# Fitting a helical minibinder to lactate dehydrogenase

This site on lactate dehydrogenase from Spirochaetales mixes nonpolar patches with charged side chains and exposed loop backbone. A binder must cover the greasy parts while offering partners to the polar groups from which it displaces water. The candidate is a 92-residue minibinder that meets the site with three helices.

Target sequence: MVKISIKEAKEKITRIFANVGMNEEEGAILAQMLVEADQRGVNSHGILCTARYVRLIREGKMRPNMSYSVVRDNGTVAVWDGNRSSGQMLGYRGMEEAMKKAREHGVGIVCVKGCNHFGALAYYSQMAQRAGMIGITLGTGDSTMAPFGGCEKVIGNNPVAVAVPADKQVSPVLDMAMTVVANGKITNMRRQGATEIPEGWGLDHDGLPTTSMKDYYTVPPMAGYKGWGMAVMVDILAGTLFGGGTGDRAKDVSEGPSLFIMALDIDAFNDKARYLEDVDSRIDELKKSKPAKNNTRGILMPGEIEDGKFKASEEAGIVEVLPENLKMVNDVALEMGLEPIGTV

Starting binder sequence: SDDDPNSEEGKERRKDAIYEARVFIKALLAEAKQKYEDYGDPQVVEIMYGSNKSELQSFLNEIKPEVGEDMAEELMDEFNDGTMALIKEVNS

A model of the two together, with the target as the first chain:
Amino acid sequence: MVKISIKEAKEKITRIFANVGMNEEEGAILAQMLVEADQRGVNSHGILCTARYVRLIREGKMRPNMSYSVVRDNGTVAVWDGNRSSGQMLGYRGMEEAMKKAREHGVGIVCVKGCNHFGALAYYSQMAQRAGMIGITLGTGDSTMAPFGGCEKVIGNNPVAVAVPADKQVSPVLDMAMTVVANGKITNMRRQGATEIPEGWGLDHDGLPTTSMKDYYTVPPMAGYKGWGMAVMVDILAGTLFGGGTGDRAKDVSEGPSLFIMALDIDAFNDKARYLEDVDSRIDELKKSKPAKNNTRGILMPGEIEDGKFKASEEAGIVEVLPENLKMVNDVALEMGLEPIGTV
Amino acid sequence: SDDDPNSEEGKERRKDAIYEARVFIKALLAEAKQKYEDYGDPQVVEIMYGSNKSELQSFLNEIKPEVGEDMAEELMDEFNDGTMALIKEVNS
Repeated sequence: MVKISIKEAKEKITRIFANVGMNEEEGAILAQMLVEADQRGVNSHGILCTARYVRLIREGKMRPNMSYSVVRDNGTVAVWDGNRSSGQMLGYRGMEEAMKKAREHGVGIVCVKGCNHFGALAYYSQMAQRAGMIGITLGTGDSTMAPFGGCEKVIGNNPVAVAVPADKQVSPVLDMAMTVVANGKITNMRRQGATEIPEGWGLDHDGLPTTSMKDYYTVPPMAGYKGWGMAVMVDILAGTLFGGGTGDRAKDVSEGPSLFIMALDIDAFNDKARYLEDVDSRIDELKKSKPAKNNTRGILMPGEIEDGKFKASEEAGIVEVLPENLKMVNDVALEMGLEPIGTV
Repeated sequence: SDDDPNSEEGKERRKDAIYEARVFIKALLAEAKQKYEDYGDPQVVEIMYGSNKSELQSFLNEIKPEVGEDMAEELMDEFNDGTMALIKEVNS
């Protein structure tokens, strides 16, 4: 890992996006989202995505500036056609609108079709969390997973993110995909000198379980039929419900993946001060429960470690990034005649 | 236009796409290792494998017009090999 200035990284990545035609406001928002992903330890969706989005814009697969239309809006629910705009910008603006609707009606929902790679869903749900609301975001993806009992890649990993505000306790955030979670046979496979992967991780071309690294074709849903059920519900709610792209259509340039974005105003459900007191108390109860004998870290809320990294990074004004990811960004900057990001 | 894959520009785009893919693979593996260090549980690497593979597959589908099917399969093999090496490392 290398250390870079947060301020410098945001400024220079904004200039990179401007070079491919993004306006300053949207480029700055996108740059901030990418830096925040690295601040939370999500390096696959951090500054590395700068190069990915520049490539997509140059290829005409992503519009440099937001260009969406409102297909429907009844006050509480809107459907947007993103028209190949940035998926991250659509997620950002969609959650802003969902929160506005929630302030007016208690619940706000924005569904987005025709978008691009939307990054980590947790960001959008946490926008609501930081505003003192509940954020719920669902997304569809490209066909990368087989159904439970199937052998064809026909459904996306279909992620879900839920973030709720706490007051004095860490605010929980869930961000998960519907792909398999391997169970505990890993140590034995390592001892066997494996050119193999853990049992339950993958399927071959016939849809049969395999531990052969070379025979692996696709991933199954997590927890068998339970993860399959969740993936199907996300596929409908974040896709089919409003004509959004699912499976193979999620990779189509004209359709793209899709998002279901929801905000809940806590005042519509309860006195907000009472909710905050009660959720803090409940988190305290959960964290004080007796830990397993091998647990030396204590009981962690979803997103707690990532939130801790983010807060430390913000306080220091410094983010740690992979040297190769920084090089990728700096190579793009230099190719454009722009200044690279320095290490500190 | 330099959209021709056999042009000098097309050959350079292919090279750049392969490089970008390999950096992405390293980022996925590094993220998994960091998560293991954070949670203190070797099982975290295996838990992340399915979603990391799906993320890589989505990325490979995006660049497949530039790199071709055979190269996309080779890049997935590199990720799988790297994941197995990481599993061995965190369990040693």

Every structure and binding outcome here is computed, and none is measured. Each step mutates the working design, meaning the best binder so far, and is compared with it.

## The helical faces and the target's 324–331 stretch

Step 1 is Tyr19Glu. The binder's Tyr19, in helix 1, rests against target Met328. Would this mutation be worth keeping for predicted binding?

Result: Not especially; predicted binding barely changes, and Tyr19 stays. Glu19 gives up the methionine contact and sits near the like charge of target Asp331. New hydrogen bonds from helix 2 to target Tyr216 and Asn157 may offset that cost.

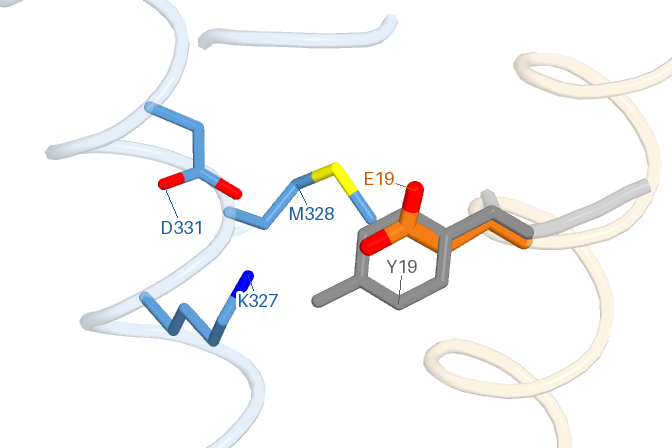
Tyr19Glu beside target Lys327, Met328 and Asp331, with the old side chain gray, the new one orange and target residues blue. In every panel, a dashed line is a polar contact in that particular model; a bond that most other predictions lack is treated as absent in the text.

Step 2 is Val23Met. The helix 1 valine nestles among target Leu48, Glu324, Asn325 and Met328. True or false: the mutation weakens predicted binding?

Result: True, the binder is predicted to be weaker, so Val23 stays. Methionine still touches target Glu324 and Met328 but loses Leu48 and Asn325. A compact, branched side chain probably fills this hollow better than a long, flexible one.

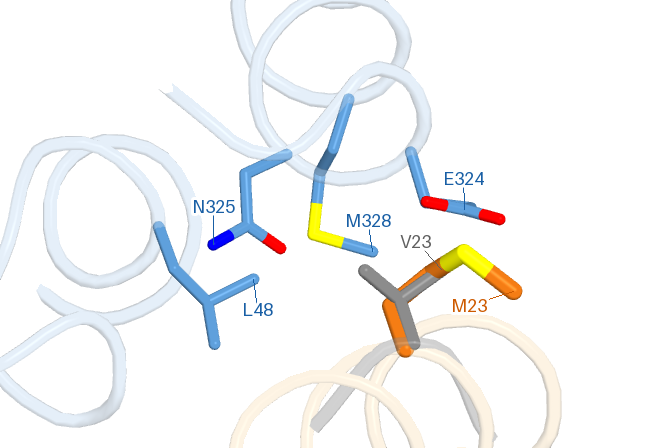
Val23Met with target Leu48, Glu324, Asn325 and Met328.

Step 3 is Asn80Tyr. The asparagine, in helix 3, lies against target Met213. Does the mutation make the modelled binder stickier?

Result: No, it is predicted to be about equally sticky, and Asn80 stays. Tyrosine keeps that contact, touches target Ile197 and hydrogen-bonds to the backbone of Glu196 and Ile197. Other contacts come and go, so the local gain may amount to a trade.

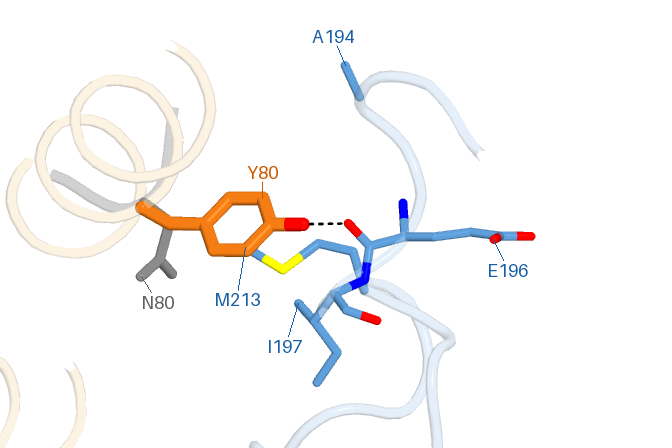
Asn80Tyr with target Glu196, Ile197 and Met213.

## Around the target's 44–56 stretch

Step 4 is Phe24Asp + Lys53Leu. The helix 1 phenylalanine covers target Ser44 and Leu48, while the helix 2 lysine touches target Val219. Does the pair sacrifice predicted binding strength?

Result: Yes, predicted strength falls sharply, and the pair is dropped. The binder cannot be placed reliably, so its new contacts are unknown. Putting a charge where an aromatic ring covers leucine is a plausible cause, but neither mutation is tested alone.

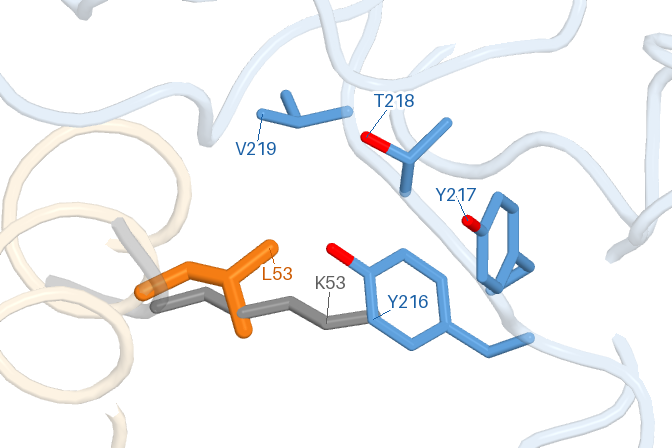
Lys53Leu with target Tyr216, Tyr217, Thr218 and Val219.

Step 5 is Glu62Gly. This helix 2 glutamate forms salt bridges with target Arg52 and Arg55 and leans on Leu56. Does predicted binding survive intact?

Result: No, it weakens in the prediction, and Glu62 stays. The modelled arrangement is too uncertain to read. Glycine removes the charge that pairs with the arginines and tends to loosen helices, and either effect could matter.

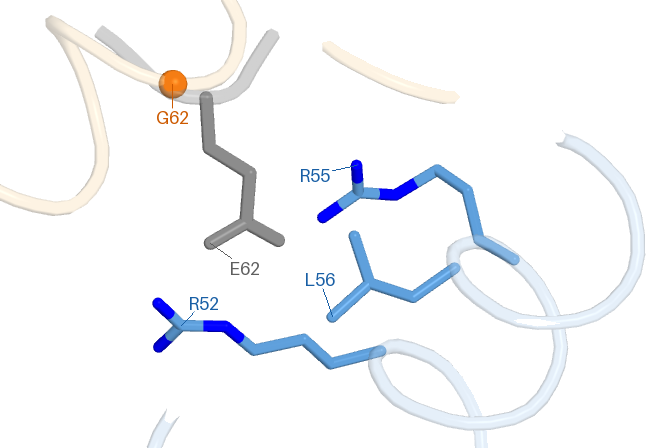
Glu62Gly with target Arg52, Arg55 and Leu56.

Step 6 is Phe24Tyr + Asp38Phe, both in helix 1. The phenylalanine meets target Ser44 and Leu48. The aspartate pairs with target Lys309, touches Ile305 and hydrogen-bonds through its backbone to Arg297. If the working design acquires both, which way does predicted binding move?

Result: Downward, most likely, so neither is kept. No dependable bound structure emerges. The added hydroxyl may fit poorly, or the aspartate's salt bridge may be missed; this step cannot separate the two.

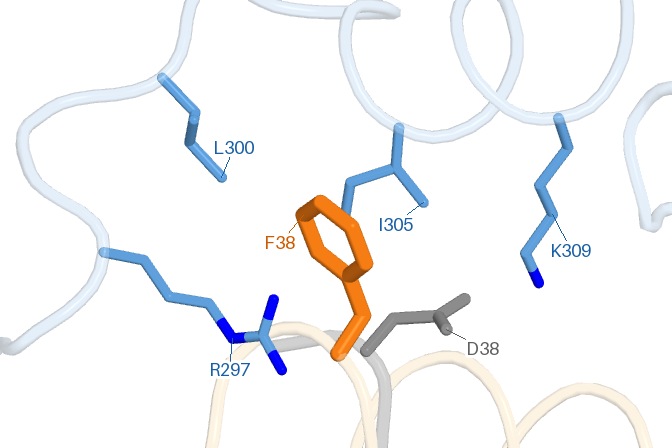
Asp38Phe with target Arg297, Leu300, Ile305 and Lys309.

## Side chains along helices 1 and 2

Step 7 is Glu46Phe + Ser54His, both in helix 2. The glutamate lies against target Ile186, Pro198 and Trp201, and the serine against target Asn157. Would the pair be worth adopting for predicted binding?

Result: No, predicted binding declines, and the pair is set aside. Phe46 adds target Met189 to its neighbors, and His54 hydrogen-bonds to target Thr144 and Asn157. However, helix 2 loses contacts with target Thr179, Val219 and Lys153, suggesting that the bulkier residues unsettle it.

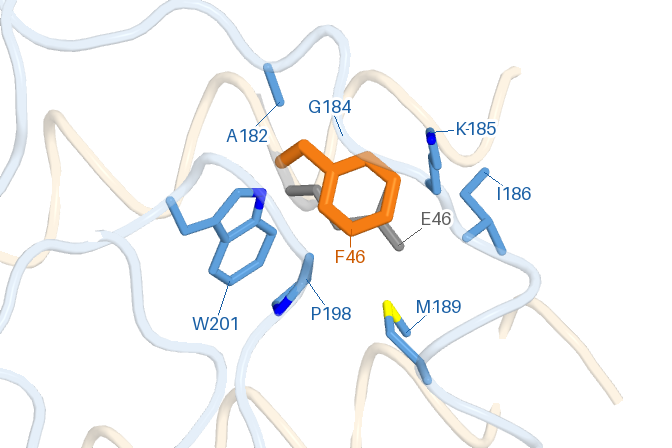
Glu46Phe with target Ile186, Met189, Pro198 and Trp201.

Step 8 is Asp38Tyr + Tyr39Thr, at the end of helix 1. Both original residues touch target Ile305; the aspartate also pairs with target Lys309, and the tyrosine covers target Leu300. True or false: the pair makes a weaker binder in the model?

Result: True, predicted binding weakens, and both originals stay. Backbone hydrogen bonds to target Arg297 persist, and the new Tyr38 takes over target Leu300, but the salt bridge disappears. Moving the ring apparently does not repay the lost charge pairing or the smaller side chain at binder position 39.

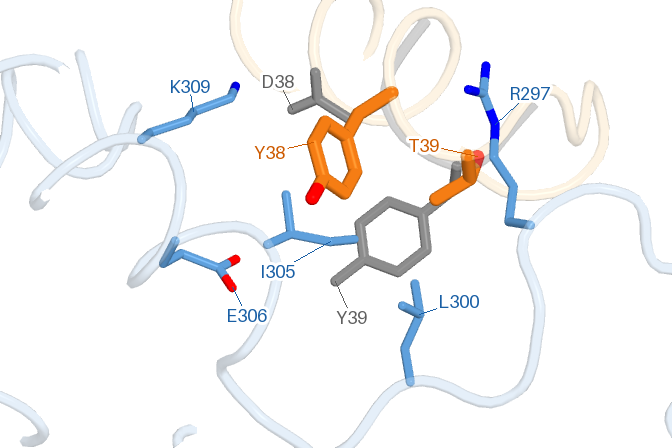
Asp38Tyr + Tyr39Thr with target Arg297, Leu300, Ile305, Glu306 and Lys309.

Step 9 is Lys26Asn. The helix 1 lysine rests against target Glu324. Is the mutated binder expected to be stickier?

Result: Yes, it is predicted to be stickier, and Asn26 joins the working design. Its amide hydrogen-bonds to target Glu324, which the lysine touches without forming a salt bridge. A short donor at a suitable distance seems more useful here than an opposite charge on a long chain.

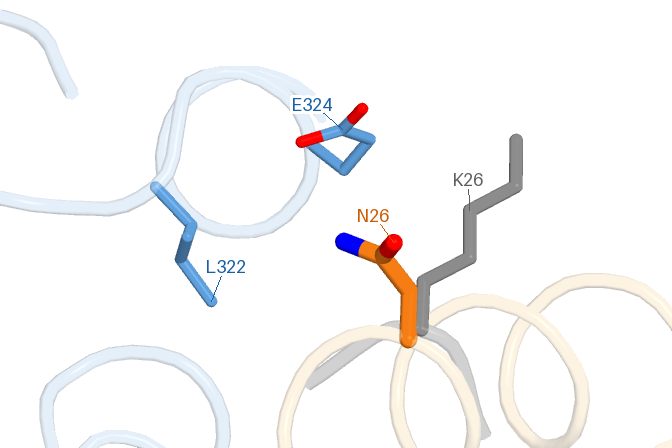
Lys26Asn with target Leu322 and Glu324.

## Along the target's 177–191 stretch

Step 10 is Asn91Met. In the working design, this asparagine at the end of helix 3 only grazes target Ile186. Does the mutation cost predicted binding strength?

Result: No, predicted strength is preserved, but with no gain Asn91 stays. Methionine settles against target Ile186 and Arg190. Packing so near a chain end, where helices often fray, may be worth little.

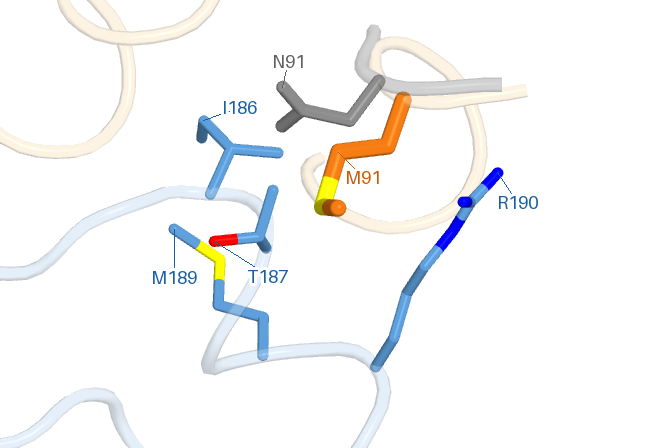
Asn91Met with target Ile186, Thr187, Met189 and Arg190.

Step 11 is Ser51Glu. The helix 2 serine hydrogen-bonds through its backbone to target Thr179. Does modelled binding come through intact?

Result: Yes, predicted binding is intact but no better, so Ser51 stays. Glutamate retains the hydrogen bond and also touches target Ala177. Because the bond uses the main chain, it probably depends little on the side chain.

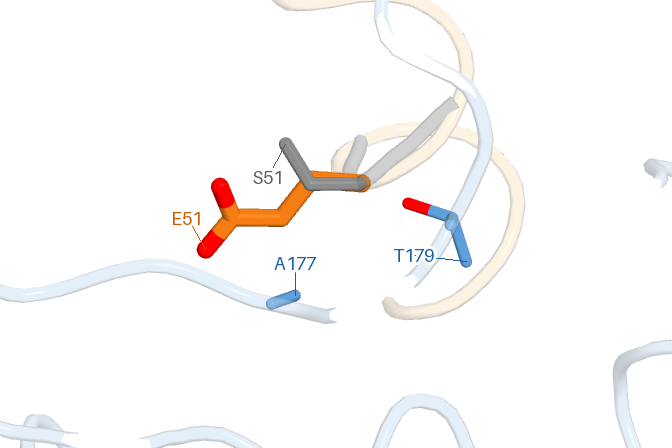
Ser51Glu with target Ala177 and Thr179.

Step 12 is Glu12Lys + Glu46Asp. The binder's Glu12, in helix 1, has no lasting target contact. Its Glu46 now touches target Ala182, Gly184 and Trp201, and hydrogen-bonds to that glycine's backbone. Were the working design to take both, where would predicted binding go?

Result: Upward, most likely, and both are carried forward. Asp46 forms a salt bridge with target Lys185, while Lys12 finds no steady partner at this step. Packing elsewhere against target Val181, Ile197 and Trp201 is lost. The new charge pair may outweigh those losses, though neither mutation can be credited alone.

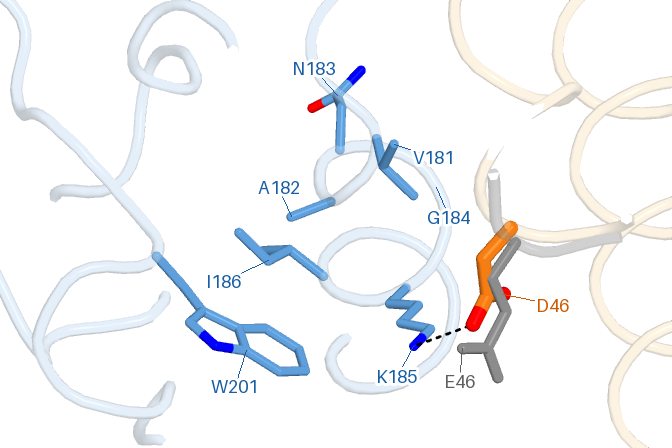
Glu46Asp with target Ala182, Gly184, Lys185 and Trp201.

## Polar contacts across the interface

Step 13 is Glu20Asp + Leu28Lys, both in helix 1. The glutamate pairs with target Arg55 and touches Met328; the leucine lies against target Ser44. Would these mutations earn a place on predicted binding?

Result: No, predicted binding declines steeply, and both are dropped. The binder's position is too uncertain to assign contacts. Aspartate may fall short of the arginine, or lysine may bring a charge into a sheltered spot.

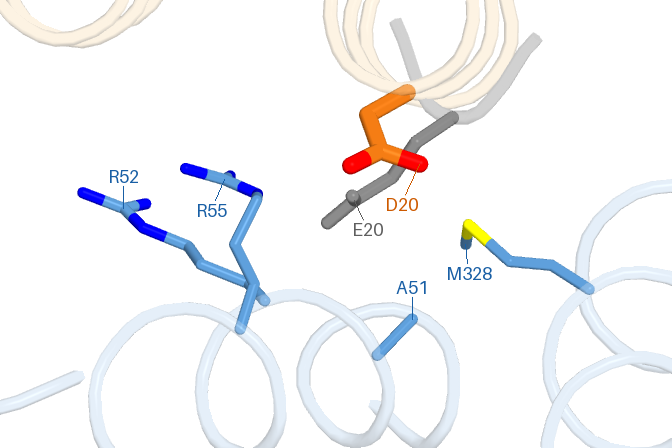
Glu20Asp with target Ala51, Arg52, Arg55 and Met328.

Step 14 is Glu37Ile + Asn61Phe. The helix 1 glutamate hydrogen-bonds through its backbone to target Arg297, and the helix 2 asparagine hydrogen-bonds to target Asp142. True or false: the pair lowers predicted affinity?

Result: True, predicted affinity falls, and neither is kept. Ile37 preserves the backbone bond, whereas Phe61 loses target Asp142 and touches Lys251 instead. The missing hydrogen bond could explain the decline, but the isoleucine may also contribute.

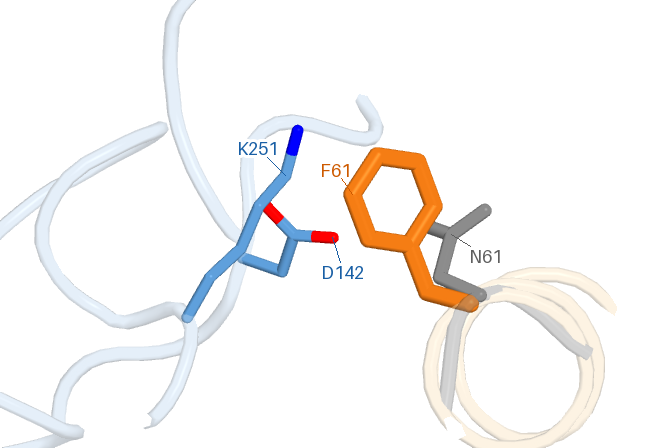
Asn61Phe with target Asp142 and Lys251.

Step 15 is Lys53Glu. In the working design, this helix 2 lysine merely brushes target Asn183. Does reversing its charge make the modelled binder stickier?

Result: Yes, it is predicted to be stickier, and Glu53 is carried forward. It fits against target Ala182 and Asn183 and hydrogen-bonds to the backbone of Asn183 and Gly184. A target helix begins here, and its free backbone NH groups probably welcome a carboxylate. Nearby, the binder's Tyr49, Asn80 and Asp81 gain contacts with target Lys185, Gly184 and Asn188, respectively.

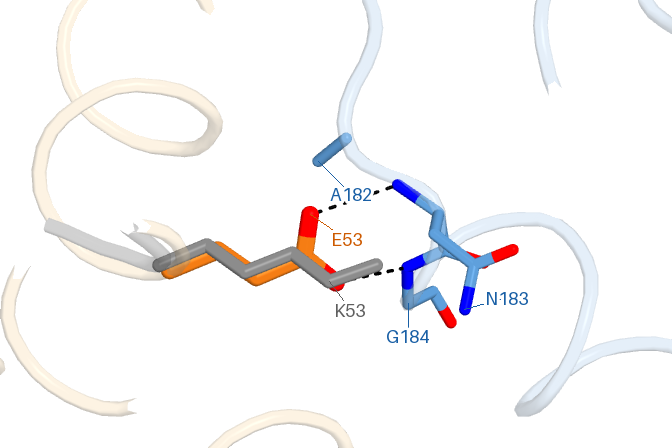
Lys53Glu with target Ala182, Asn183 and Gly184.

Step 16 is Lys35Gln. The helix 1 lysine forms a salt bridge with target Glu306. Does the mutation sacrifice predicted strength?

Result: No, predicted strength holds level, and Lys35 stays. Glutamine hydrogen-bonds to the same glutamate, so a neutral donor appears to serve about as well as a charged one.

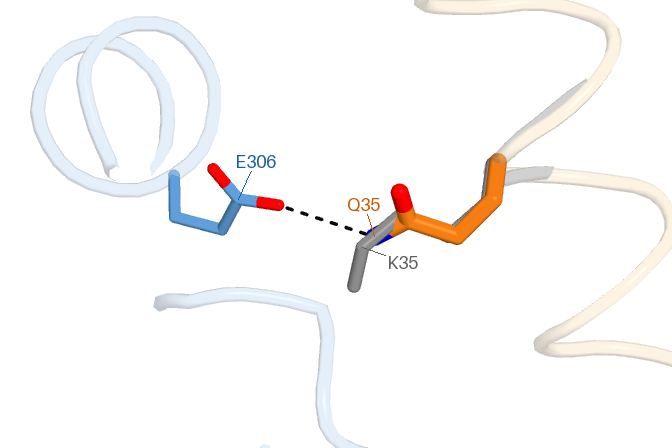
Lys35Gln with target Glu306.

Step 17 is Tyr49Phe + Asn80Asp. The helix 2 tyrosine covers target Ala182, Gly184 and Lys185, and the helix 3 asparagine touches that same glycine. Does predicted binding survive the pair intact?

Result: Yes, it is predicted to be essentially unchanged, and the working design stays as it is. Both replacements keep their predecessors' packing, which suggests that shape matters more here than the hydroxyl or amide.

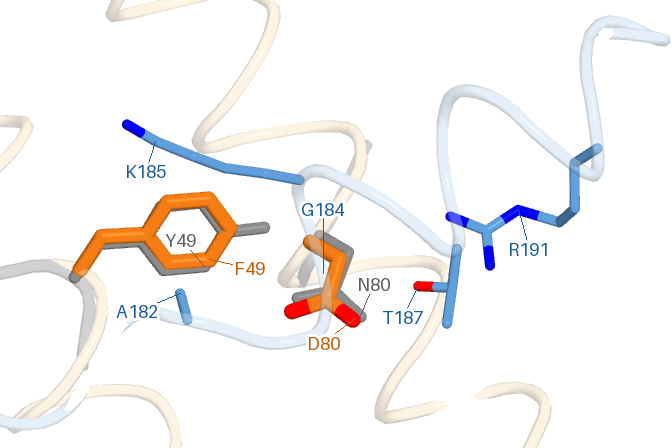
Tyr49Phe + Asn80Asp with target Ala182, Gly184 and Lys185.

## The whole interface

The best design carries Glu12Lys + Lys26Asn + Glu46Asp + Lys53Glu. It is predicted to bind far better than the start, and its interface is modelled with confidence. In this model, the binder's Lys12 also forms a salt bridge with target Glu335.

Final binder sequence: SDDDPNSEEGKKRRKDAIYEARVFINALLAEAKQKYEDYGDPQVVDIMYGSNESELQSFLNEIKPEVGEDMAEELMDEFNDGTMALIKEVNS

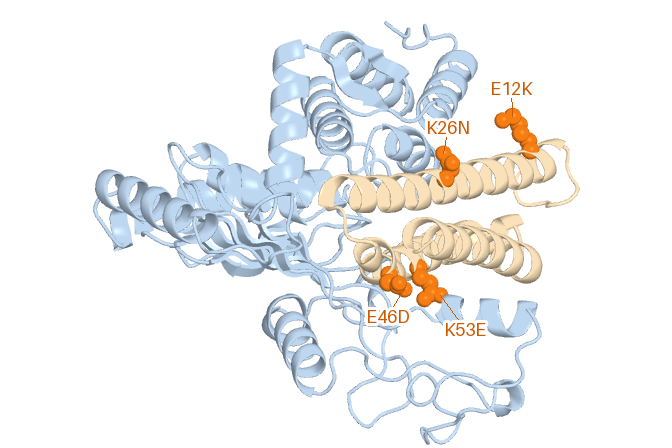
The final complex, with the target pale blue, the binder pale orange and side chains that differ from the start as orange spheres.

On binder helix 1, the predictions favor compact Val23 between target Leu48 and Met328, and a short hydrogen-bond donor at position 26 for target Glu324. Paired mutations suggest, less directly, keeping the binder's nonpolar Phe24 and Leu28, aromatic Tyr39, and acidic Glu20 and Asp38.

On helix 2, they favor well-placed acids: Glu62 for target Arg52 and Arg55, and Glu53 for the target backbone at Asn183 and Gly184. Asp46 opposite target Lys185 also looks favorable, though it is tested only alongside Lys12. Binder positions 19, 35, 49, 51, 80 and 91 tolerate the substitutions tried.

The predictions argue against methionine at binder position 23, against removing or shortening the acids that face target Arg52, Arg55 and Lys309, and against trading established polar contacts for bulky rings. Extra contact alone brings little predicted benefit; the favored side chains match their partners in reach and chemistry.